Interviewer: How does a nanobody grip a mostly helical surface where small hydrophobic side chains lie among charged ones? That is the problem posed by this site on holo-ACP synthase from Cellulomonadaceae.

The target sequence is: MLVRPDTERSGAPAAPIRSGTGFGSLAVGVDVVAITRFEHLCALRGADLVARVFTPHEVATCRGDTARLAARFAAKEAVAKALGSGIGQVSWREIEVRTGVAGGPGLLLTGAARDRARAAGLEDWAVSLSHDADRAVAVVIARTSASHLGGREETP

The starting nanobody is: QVQLQESGGGLVQPGGSLRLSCSASGSLSDFLTVGWYRQALGKQRELVANIFGGRVTAYIDSVKGRFTISRDNAKNMVYLQMNSLKPEDTAVYFCNARRPRASPGGPSRDYWGQGTQVTVSS

Computed backbone of the complex, before any changes:
């Protein structure tokens, strides 16, 4: 669970420091992957990370660029963090990075991943990907649907 | 350190089939990817199909359902079965193998064959 506490700015009353991957209106997940280590893991005999993790579309879209694949691996991990659970109950392929409507990266959740997101009230997923020479990073955000069940009572 | 040699190219009519073979001078079992690229006259070299992480096949959209990549690790061979060939498939086809980078931020470690011409003409 990754939390980035905001710095308090002034003598105004300090805002409560939020922790965890989702409170109120947003859920956030972040993950960072070492590209060289990722490539070596993908090449290991007997380890089937690539076949378990990526759809054929994701592999083809990246055109052999493992930094781009590492970023997509980071995106899948980031979604798992935003859901507040590990990947164990969903397939990695059920969290797929696709070209979004605006031409940048988007997320497609299917199967058990979609069901878990719906159960958590998470919708409208956004993703941002980046990498440098050896690190790939993904940040994901989803909106909490506070009214998906008709505005159920909440404890203060 | 590995040398790749393609074979099986040639002239074929639309709708026909060819099987490309790539012979490696050594084991490909610990390479990150092995696969096929093609380059049509006046165009950039493009991926056609590869095997990633030893097992995951990927294809560009224009060849899905028509081309099948496979490998035989015991013989150090990679194959591309090409069916239902179209004039648009005319290109020089290159075998490629890629190792993981040796160091953080380092260059890709690609090995290429010399290419084999595939011509599909009506």
């Amino acid at each position: 669970m990754l939390v980035r506490p905001d710095t308090e700015r002034s003598g105004a009353p300090a805002a409560p420091i939020r922790s965890g991957t989702g409170f109120g209106s947003l859920a956030v997940g972040v993950d960072v992957v070492a590209i060289t280590r990722f490539e070596h893991l993908c090449a290991l005999r007997g380890a089937d990370l690539v076949a378990r993790v990526f759809t054929p579309h994701e592999v083809a879209t990246c055109r052999g660029d493992t930094a781009r694949l590492a970023a997509r691996f980071a995106a899948k991990e980031a979604v798992a963090k935003a859901l507040g659970s590990g990947i164990g109950q969903v397939s990695w392929r059920e969290i797929e990075v696709r070209t979004g409507v605006a031409g940048g990266p988007g997320l497609l959740l299917t199967g058990a991943a979609r069901d878990r997101a719906r159960a958590a009230g998470l919708e409208d997923w956004a993703v941002s990907l980046s990498h440098d020479a050896d690190r790939a990073v993904a940040v994901v955000i989803a909106r909490t649907s506070a009214s998906h069940l008709g505005g159920r009572e909440e404890t203060p | 350190q590995v040398q790749l040699q393609e074979s099986g190219g040639g002239l074929v009519q639309p709708g026909g089939s060819l099987r490309l073979s790539c012979s490696a001078s050594g084991s490909l079992s610990d390479f990150l990817t092995v696969g096929w690229y093609r380059q049509a006259l006046g165009k950039q070299r493009e991926l056609v199909a590869n095997i990633f992480g030893g097992r995951v096949t990927a294809y560009i959209d224009s060849v899905k359902g028509r081309f099948t990549i496979s490998r035989d690790n015991a013989k150090n061979m990679v194959y591309l079965q090409m069916n239902s060939l179209k004039p648009e498939d005319t290109a020089v086809y290159f075998c490629n193998a890629r190792r993981p980078r040796a160091s953080p931020g380092g260059p890709s470690r690609d090995y290429w064959g010399q290419g084999t011409q595939v011509t599909v003409s009506s």

Designer: Every structure and binding verdict here comes from computation, not experiment. Numbering is sequential along each chain, not by an antibody scheme. Initially, the binder's CDR1 and CDR3 meet the helix bearing target Glu39, while CDR2 covers target Val50, Val59 and Leu69. Each trial mutates the baseline, the best binder so far.

Interviewer: What does p.Asp30Gly/p.Ala58Ser do, in CDR1 and CDR2?

Designer: The pair is favored by the calculation and becomes the baseline. Position 30 grazes target Ala43 either way, and Ser58 sits more loosely against target Val59 and Ala60 than alanine does. The binder also loses Phe52's packing on target Val59 and Arg98's hydrogen bond to the target Gly64 backbone. These contacts don't explain the gain, and neither mutation can take sole credit.

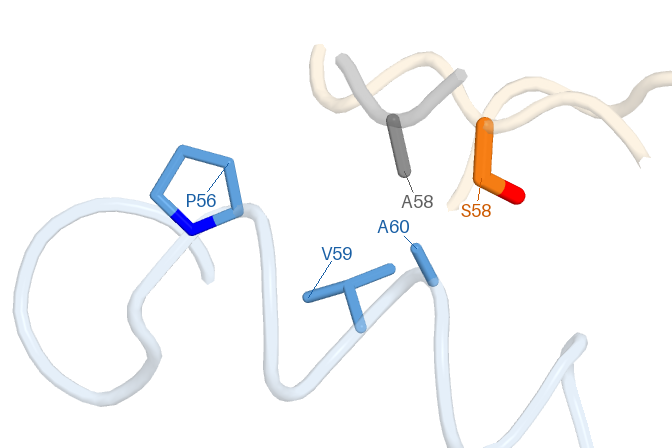
The p.Ala58Ser site near target Pro56, Val59 and Ala60, with the old side chain gray, the new one orange and target residues blue. These views use one predicted model apiece and draw its polar contacts as dashes; the text goes by what most predictions agree on, which may be fewer bonds.

Interviewer: And p.Gly30Asp/p.Gly105Asn?

Designer: That is predicted to be strongly deleterious, with no reliable binding arrangement. Binder Gly105, in CDR3, lies near target Thr36, Ala133 and Asp134, where a side chain may fit poorly. The restored Asp30 could also contribute.

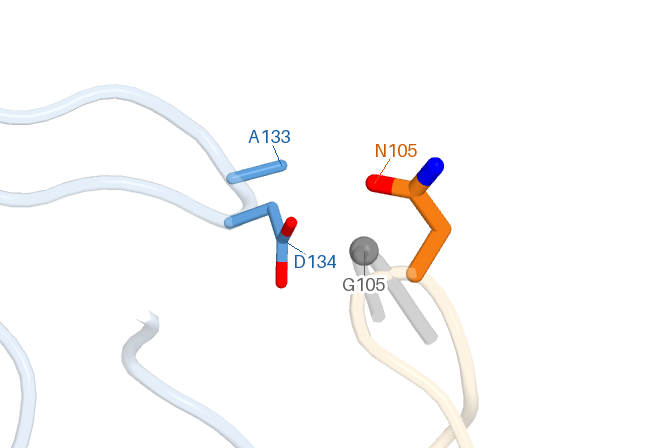
The p.Gly105Asn site with target Ala133 and Asp134.

Interviewer: How does p.Val56Met/p.Arg101Thr fare?

Designer: The calculation strongly disfavors it. In CDR2, Met56 keeps valine's contacts and adds target Pro56. In CDR3, Thr101 still hydrogen-bonds to target Glu39 and His40 but cannot form arginine's salt bridge with Glu39. Losing that charge pair is a plausible cause, though the methionine may share the blame.

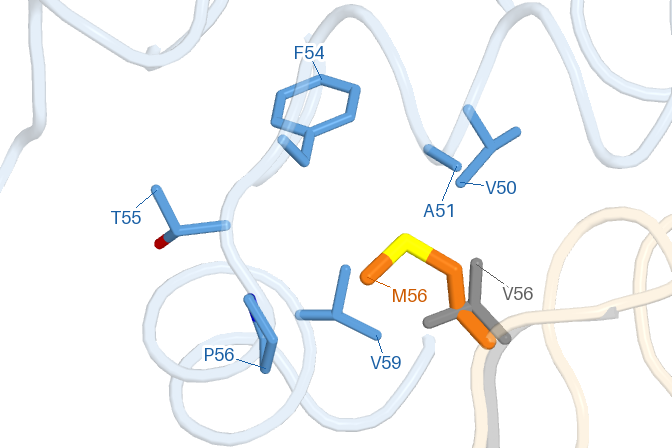
The p.Val56Met site with target Val50, Ala51, Pro56 and Val59.

Interviewer: What about p.Leu32Ile, in CDR1?

Designer: It is predicted to be neutral, so the baseline stands. Isoleucine keeps leucine's packing against target Glu39 and Thr66 but loses Cys42, while binder Phe52 regains target Val59. Either shape seems acceptable.

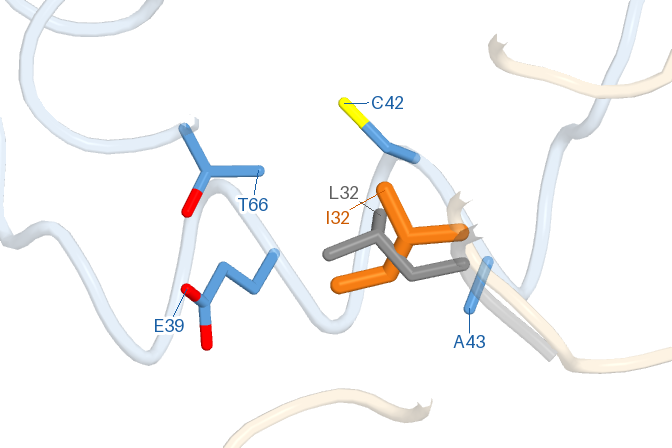
The p.Leu32Ile site with target Glu39, Cys42, Ala43 and Thr66.

Interviewer: And p.Leu32Ile/p.Gly54Asp?

Designer: This is predicted to be beneficial, and both mutations are kept. Since Ile32 alone is neutral, the gain points to Asp54 in CDR2, at least in this pairing. It only brushes target Ala47, where glycine makes no consistent contact, so it may act by reshaping the loop. Binder Val56 gains target Ala47, and Arg98 recovers its bond to target Gly64. Binder Phe52 trades target Cys42 and Thr66 for Val59, and binder Gly53 loses a backbone hydrogen bond with target Ala47.

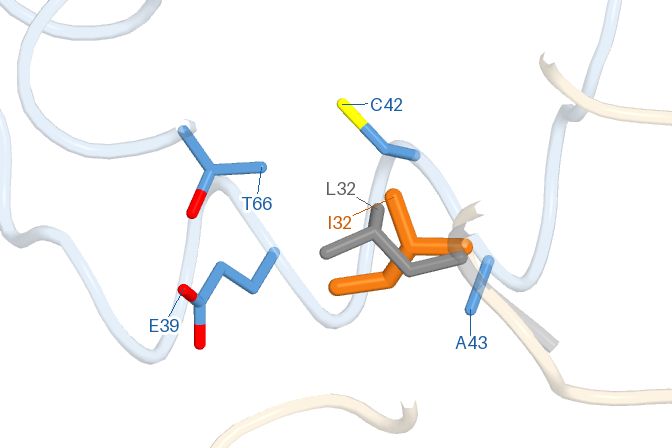
The p.Leu32Ile site in the double mutant, with target Glu39, Cys42, Ala43 and Thr66.

Interviewer: What happens with p.Gly105Pro?

Designer: It is disfavored by the calculation. Proline loses glycine's light contact with the target. Binder Ile32 and Phe52 pick up target Cys42, but hydrogen bonds from binder Ser103 to target Thr36 and from binder Arg98 to target Gly64 disappear. Proline's constrained backbone may distort CDR3.

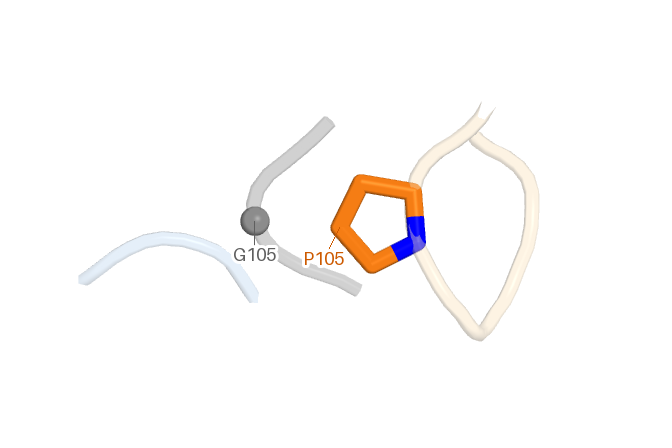
The p.Gly105Pro site, with the old binder laid onto the new pose and no target residue close enough to draw.

Interviewer: Elsewhere in CDR3, what about p.Pro100Tyr?

Designer: The prediction is strongly deleterious. Pro100 nestles against target Glu39, His40 and Ala43, whereas the tyrosine variant has no dependable pose. A compact ring that also restrains the loop probably suits this helix face.

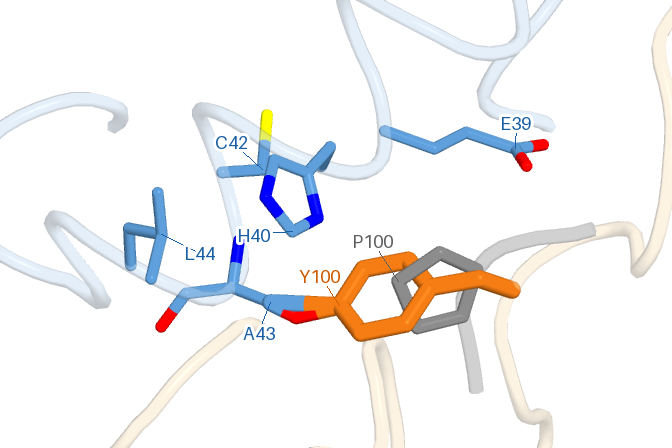
The p.Pro100Tyr site with target Glu39, His40, Cys42, Ala43 and Leu44.

Interviewer: And p.Ile32Val?

Designer: The calculation disfavors it. Valine still meets target Glu39 but no longer reaches Thr66, although binder Pro104 gains packing on target Asp134. One carbon smaller, it seems too short to span the gap.

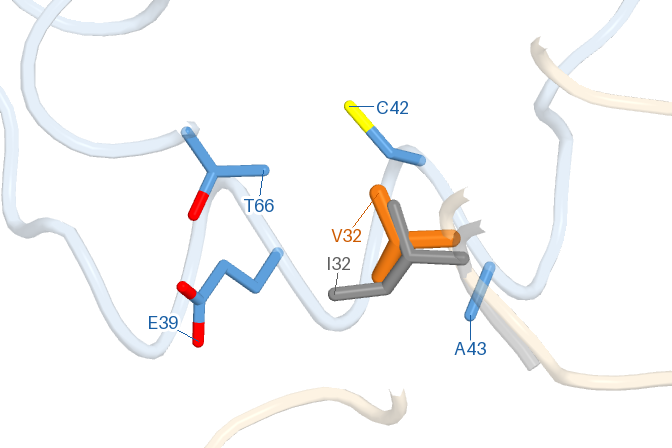
The p.Ile32Val site with target Glu39, Cys42, Ala43 and Thr66.

Interviewer: What does p.Arg101Asn do?

Designer: It is strongly disfavored, and the model cannot place the binder with confidence. Arg101 packs against target Glu39, pairs with its charge, and hydrogen-bonds to the target Ala133 backbone. Short, uncharged asparagine presumably cannot cover those roles. This time the loss belongs to position 101 alone.

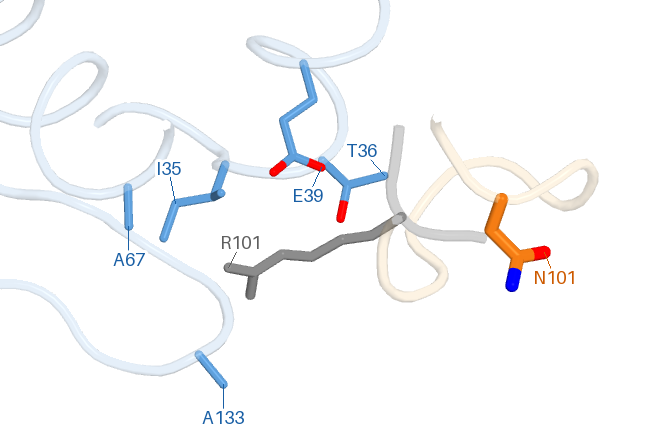
The p.Arg101Asn variant laid onto the earlier pose, with target Ile35, Thr36, Glu39 and Ala133.

Interviewer: And p.Phe31Leu/p.Arg101Gly?

Designer: Together they are predicted to be strongly deleterious, leaving no trustworthy pose. Phe31, in CDR1, only skims target Ala43, while glycine removes the whole Arg101 side chain. The arginine's loss is probably enough, but leucine's effect is unknown.

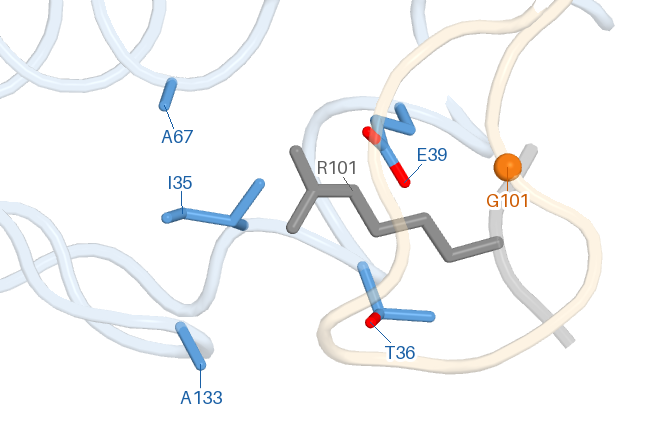
The p.Arg101Gly site with target Ile35, Thr36, Glu39 and Ala133.

Interviewer: How about p.Pro100Trp?

Designer: The calculation strongly disfavors it, again without a convincing complex. As with tyrosine, a bulky aromatic seems unable to replace proline's close fit against target Glu39, His40 and Ala43.

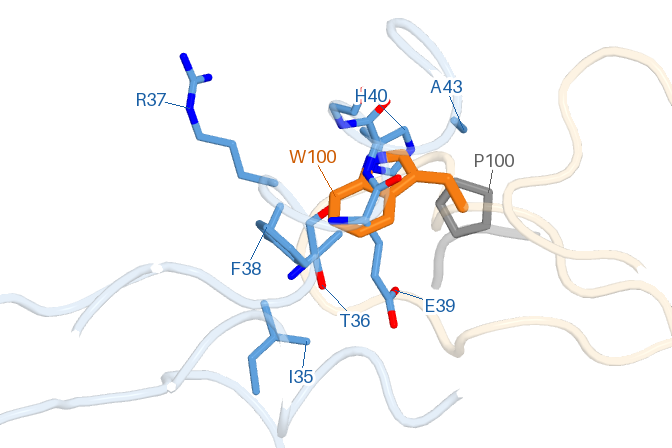
The p.Pro100Trp variant laid onto the earlier pose, with target residues including Glu39, His40 and Ala43.

Interviewer: In CDR2, what does p.Phe52Tyr give?

Designer: It is predicted to be beneficial and joins the baseline. Both rings rest on target Val50, Val59 and Leu69, a natural hydrophobic seat for an aromatic. The hydroxyl may suit the patch's polar rim, but no new hydrogen bond appears to explain the gain.

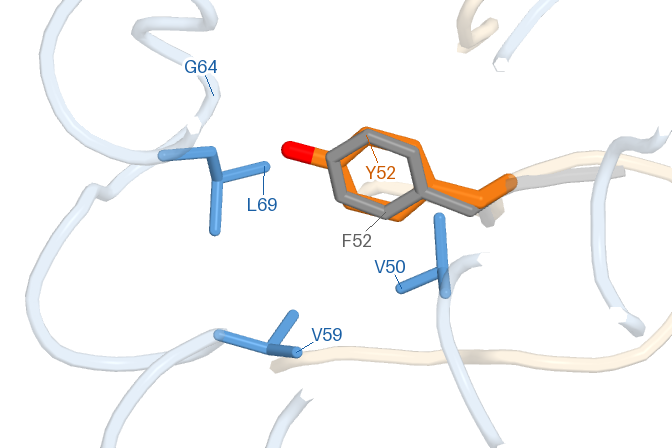
The p.Phe52Tyr site with target Val50, Val59, Gly64 and Leu69.

Interviewer: And p.Ser103Glu, in CDR3?

Designer: That comes out neutral in the prediction and is not kept. Both residues make only glancing contact with target Thr36, suggesting the side chain lies mostly outside the interface.

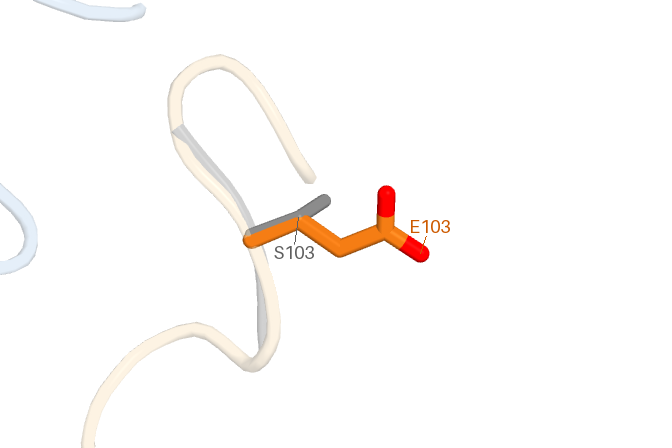
The p.Ser103Glu site, with no target residue close enough to draw.

Interviewer: What about p.Arg55Asn, in CDR2?

Designer: It is neither favored nor disfavored, so arginine stays. Asparagine gives up the salt bridge to target Asp48 and most of the packing on target Ala47. That charge pair may be exposed enough that water compensates for its loss.

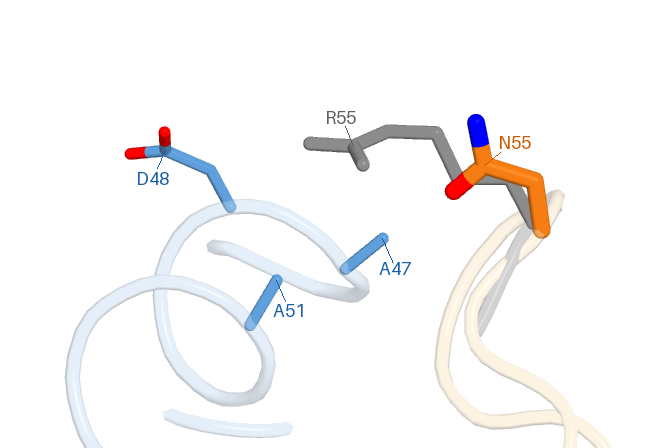
The p.Arg55Asn site with target Ala47, Asp48 and Ala51.

Interviewer: And p.Gly105Asp?

Designer: It is predicted to be deleterious. In this baseline, Gly105 makes a backbone hydrogen bond to target Asp134; aspartate loses it and only grazes target Ala133 and Asp134. Charge repulsion may contribute, but proline also fares poorly, so glycine's size or flexibility is the likelier common factor.

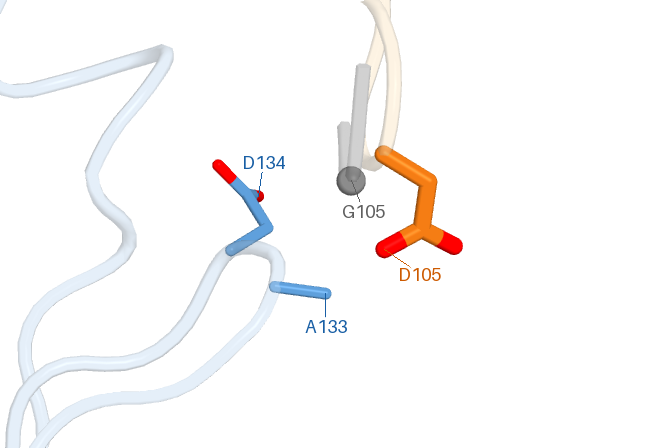
The p.Gly105Asp site with target Ala133 and Asp134.

Interviewer: What does p.Arg98Lys do, at the base of CDR3?

Designer: The calculation favors it, making it the new baseline. Lysine drops arginine's hydrogen bond to the target Gly64 backbone and only lightly touches target Gly64 and Thr66. Meanwhile, binder framework residue Ile60 gains packing on target Arg63. The slimmer side chain may let the nanobody settle differently.

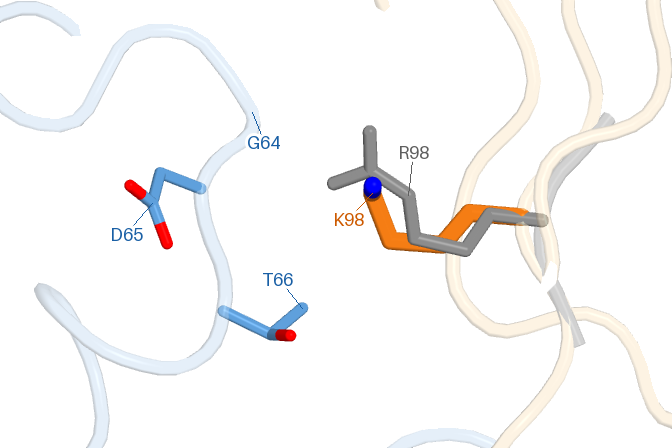
The p.Arg98Lys site with target Gly64, Asp65 and Thr66.

Interviewer: And p.Ile32Asn/p.Gly105Thr?

Designer: The pair is strongly disfavored, with no credible pose. A polar residue replaces the isoleucine lying against target Glu39 and Thr66, and a branched one replaces the glycine beside target Asp134. Both positions have proved sensitive, so either could be responsible.

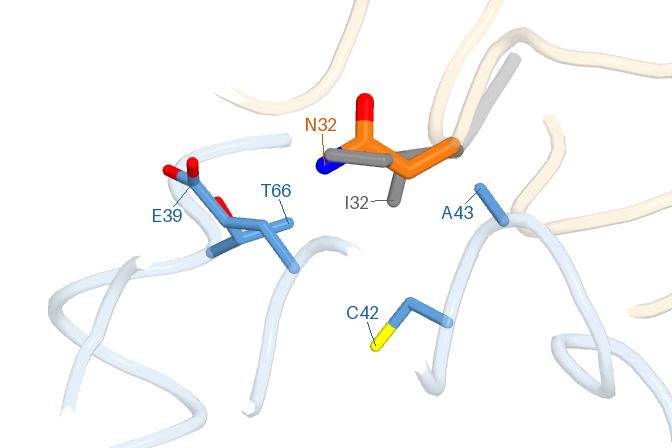
The p.Ile32Asn site with target Glu39, Cys42, Ala43 and Thr66.

Interviewer: Which design is best overall?

Designer: The one carrying p.Asp30Gly/p.Leu32Ile/p.Phe52Tyr/p.Gly54Asp/p.Ala58Ser/p.Arg98Lys. It is strongly favored over the start, with a confidently modelled interface.

Its sequence is: QVQLQESGGGLVQPGGSLRLSCSASGSLSGFITVGWYRQALGKQRELVANIYGDRVTSYIDSVKGRFTISRDNAKNMVYLQMNSLKPEDTAVYFCNAKRPRASPGGPSRDYWGQGTQVTVSS

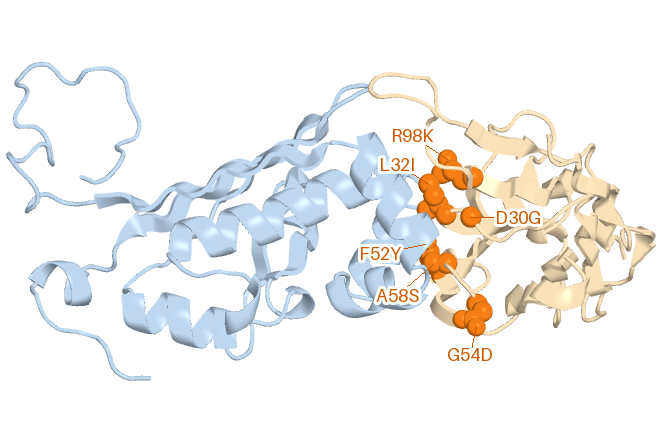
The whole final complex, with the target pale blue, the binder pale orange and side chains that differ from the start as orange spheres.

Interviewer: So what does this target want from a binder?

Designer: The predictions favor surrounding target Glu39 with three binder residues: a long, positive Arg101, a compact Pro100, and isoleucine or leucine at 32, reaching target Thr66. The target's Val50, Val59 and Leu69 patch suits an aromatic at binder position 52, with tyrosine ahead of phenylalanine. Binder Val56 covers target Ala47 and Ala51, while framework Leu47 and Ile60 meet target Arg63.

At the binder's margins, the calculation prefers Asp54, Lys98 and the Gly30/Ser58 pair, and tolerates the changes tried at 55 and 103. It argues against bulky aromatics at 100, shortening 32, and replacing Arg101 or Gly105. Polar contacts differ in worth: every variant lacking the salt bridge to target Glu39 fares badly, while the one to target Asp48 can go at little predicted cost.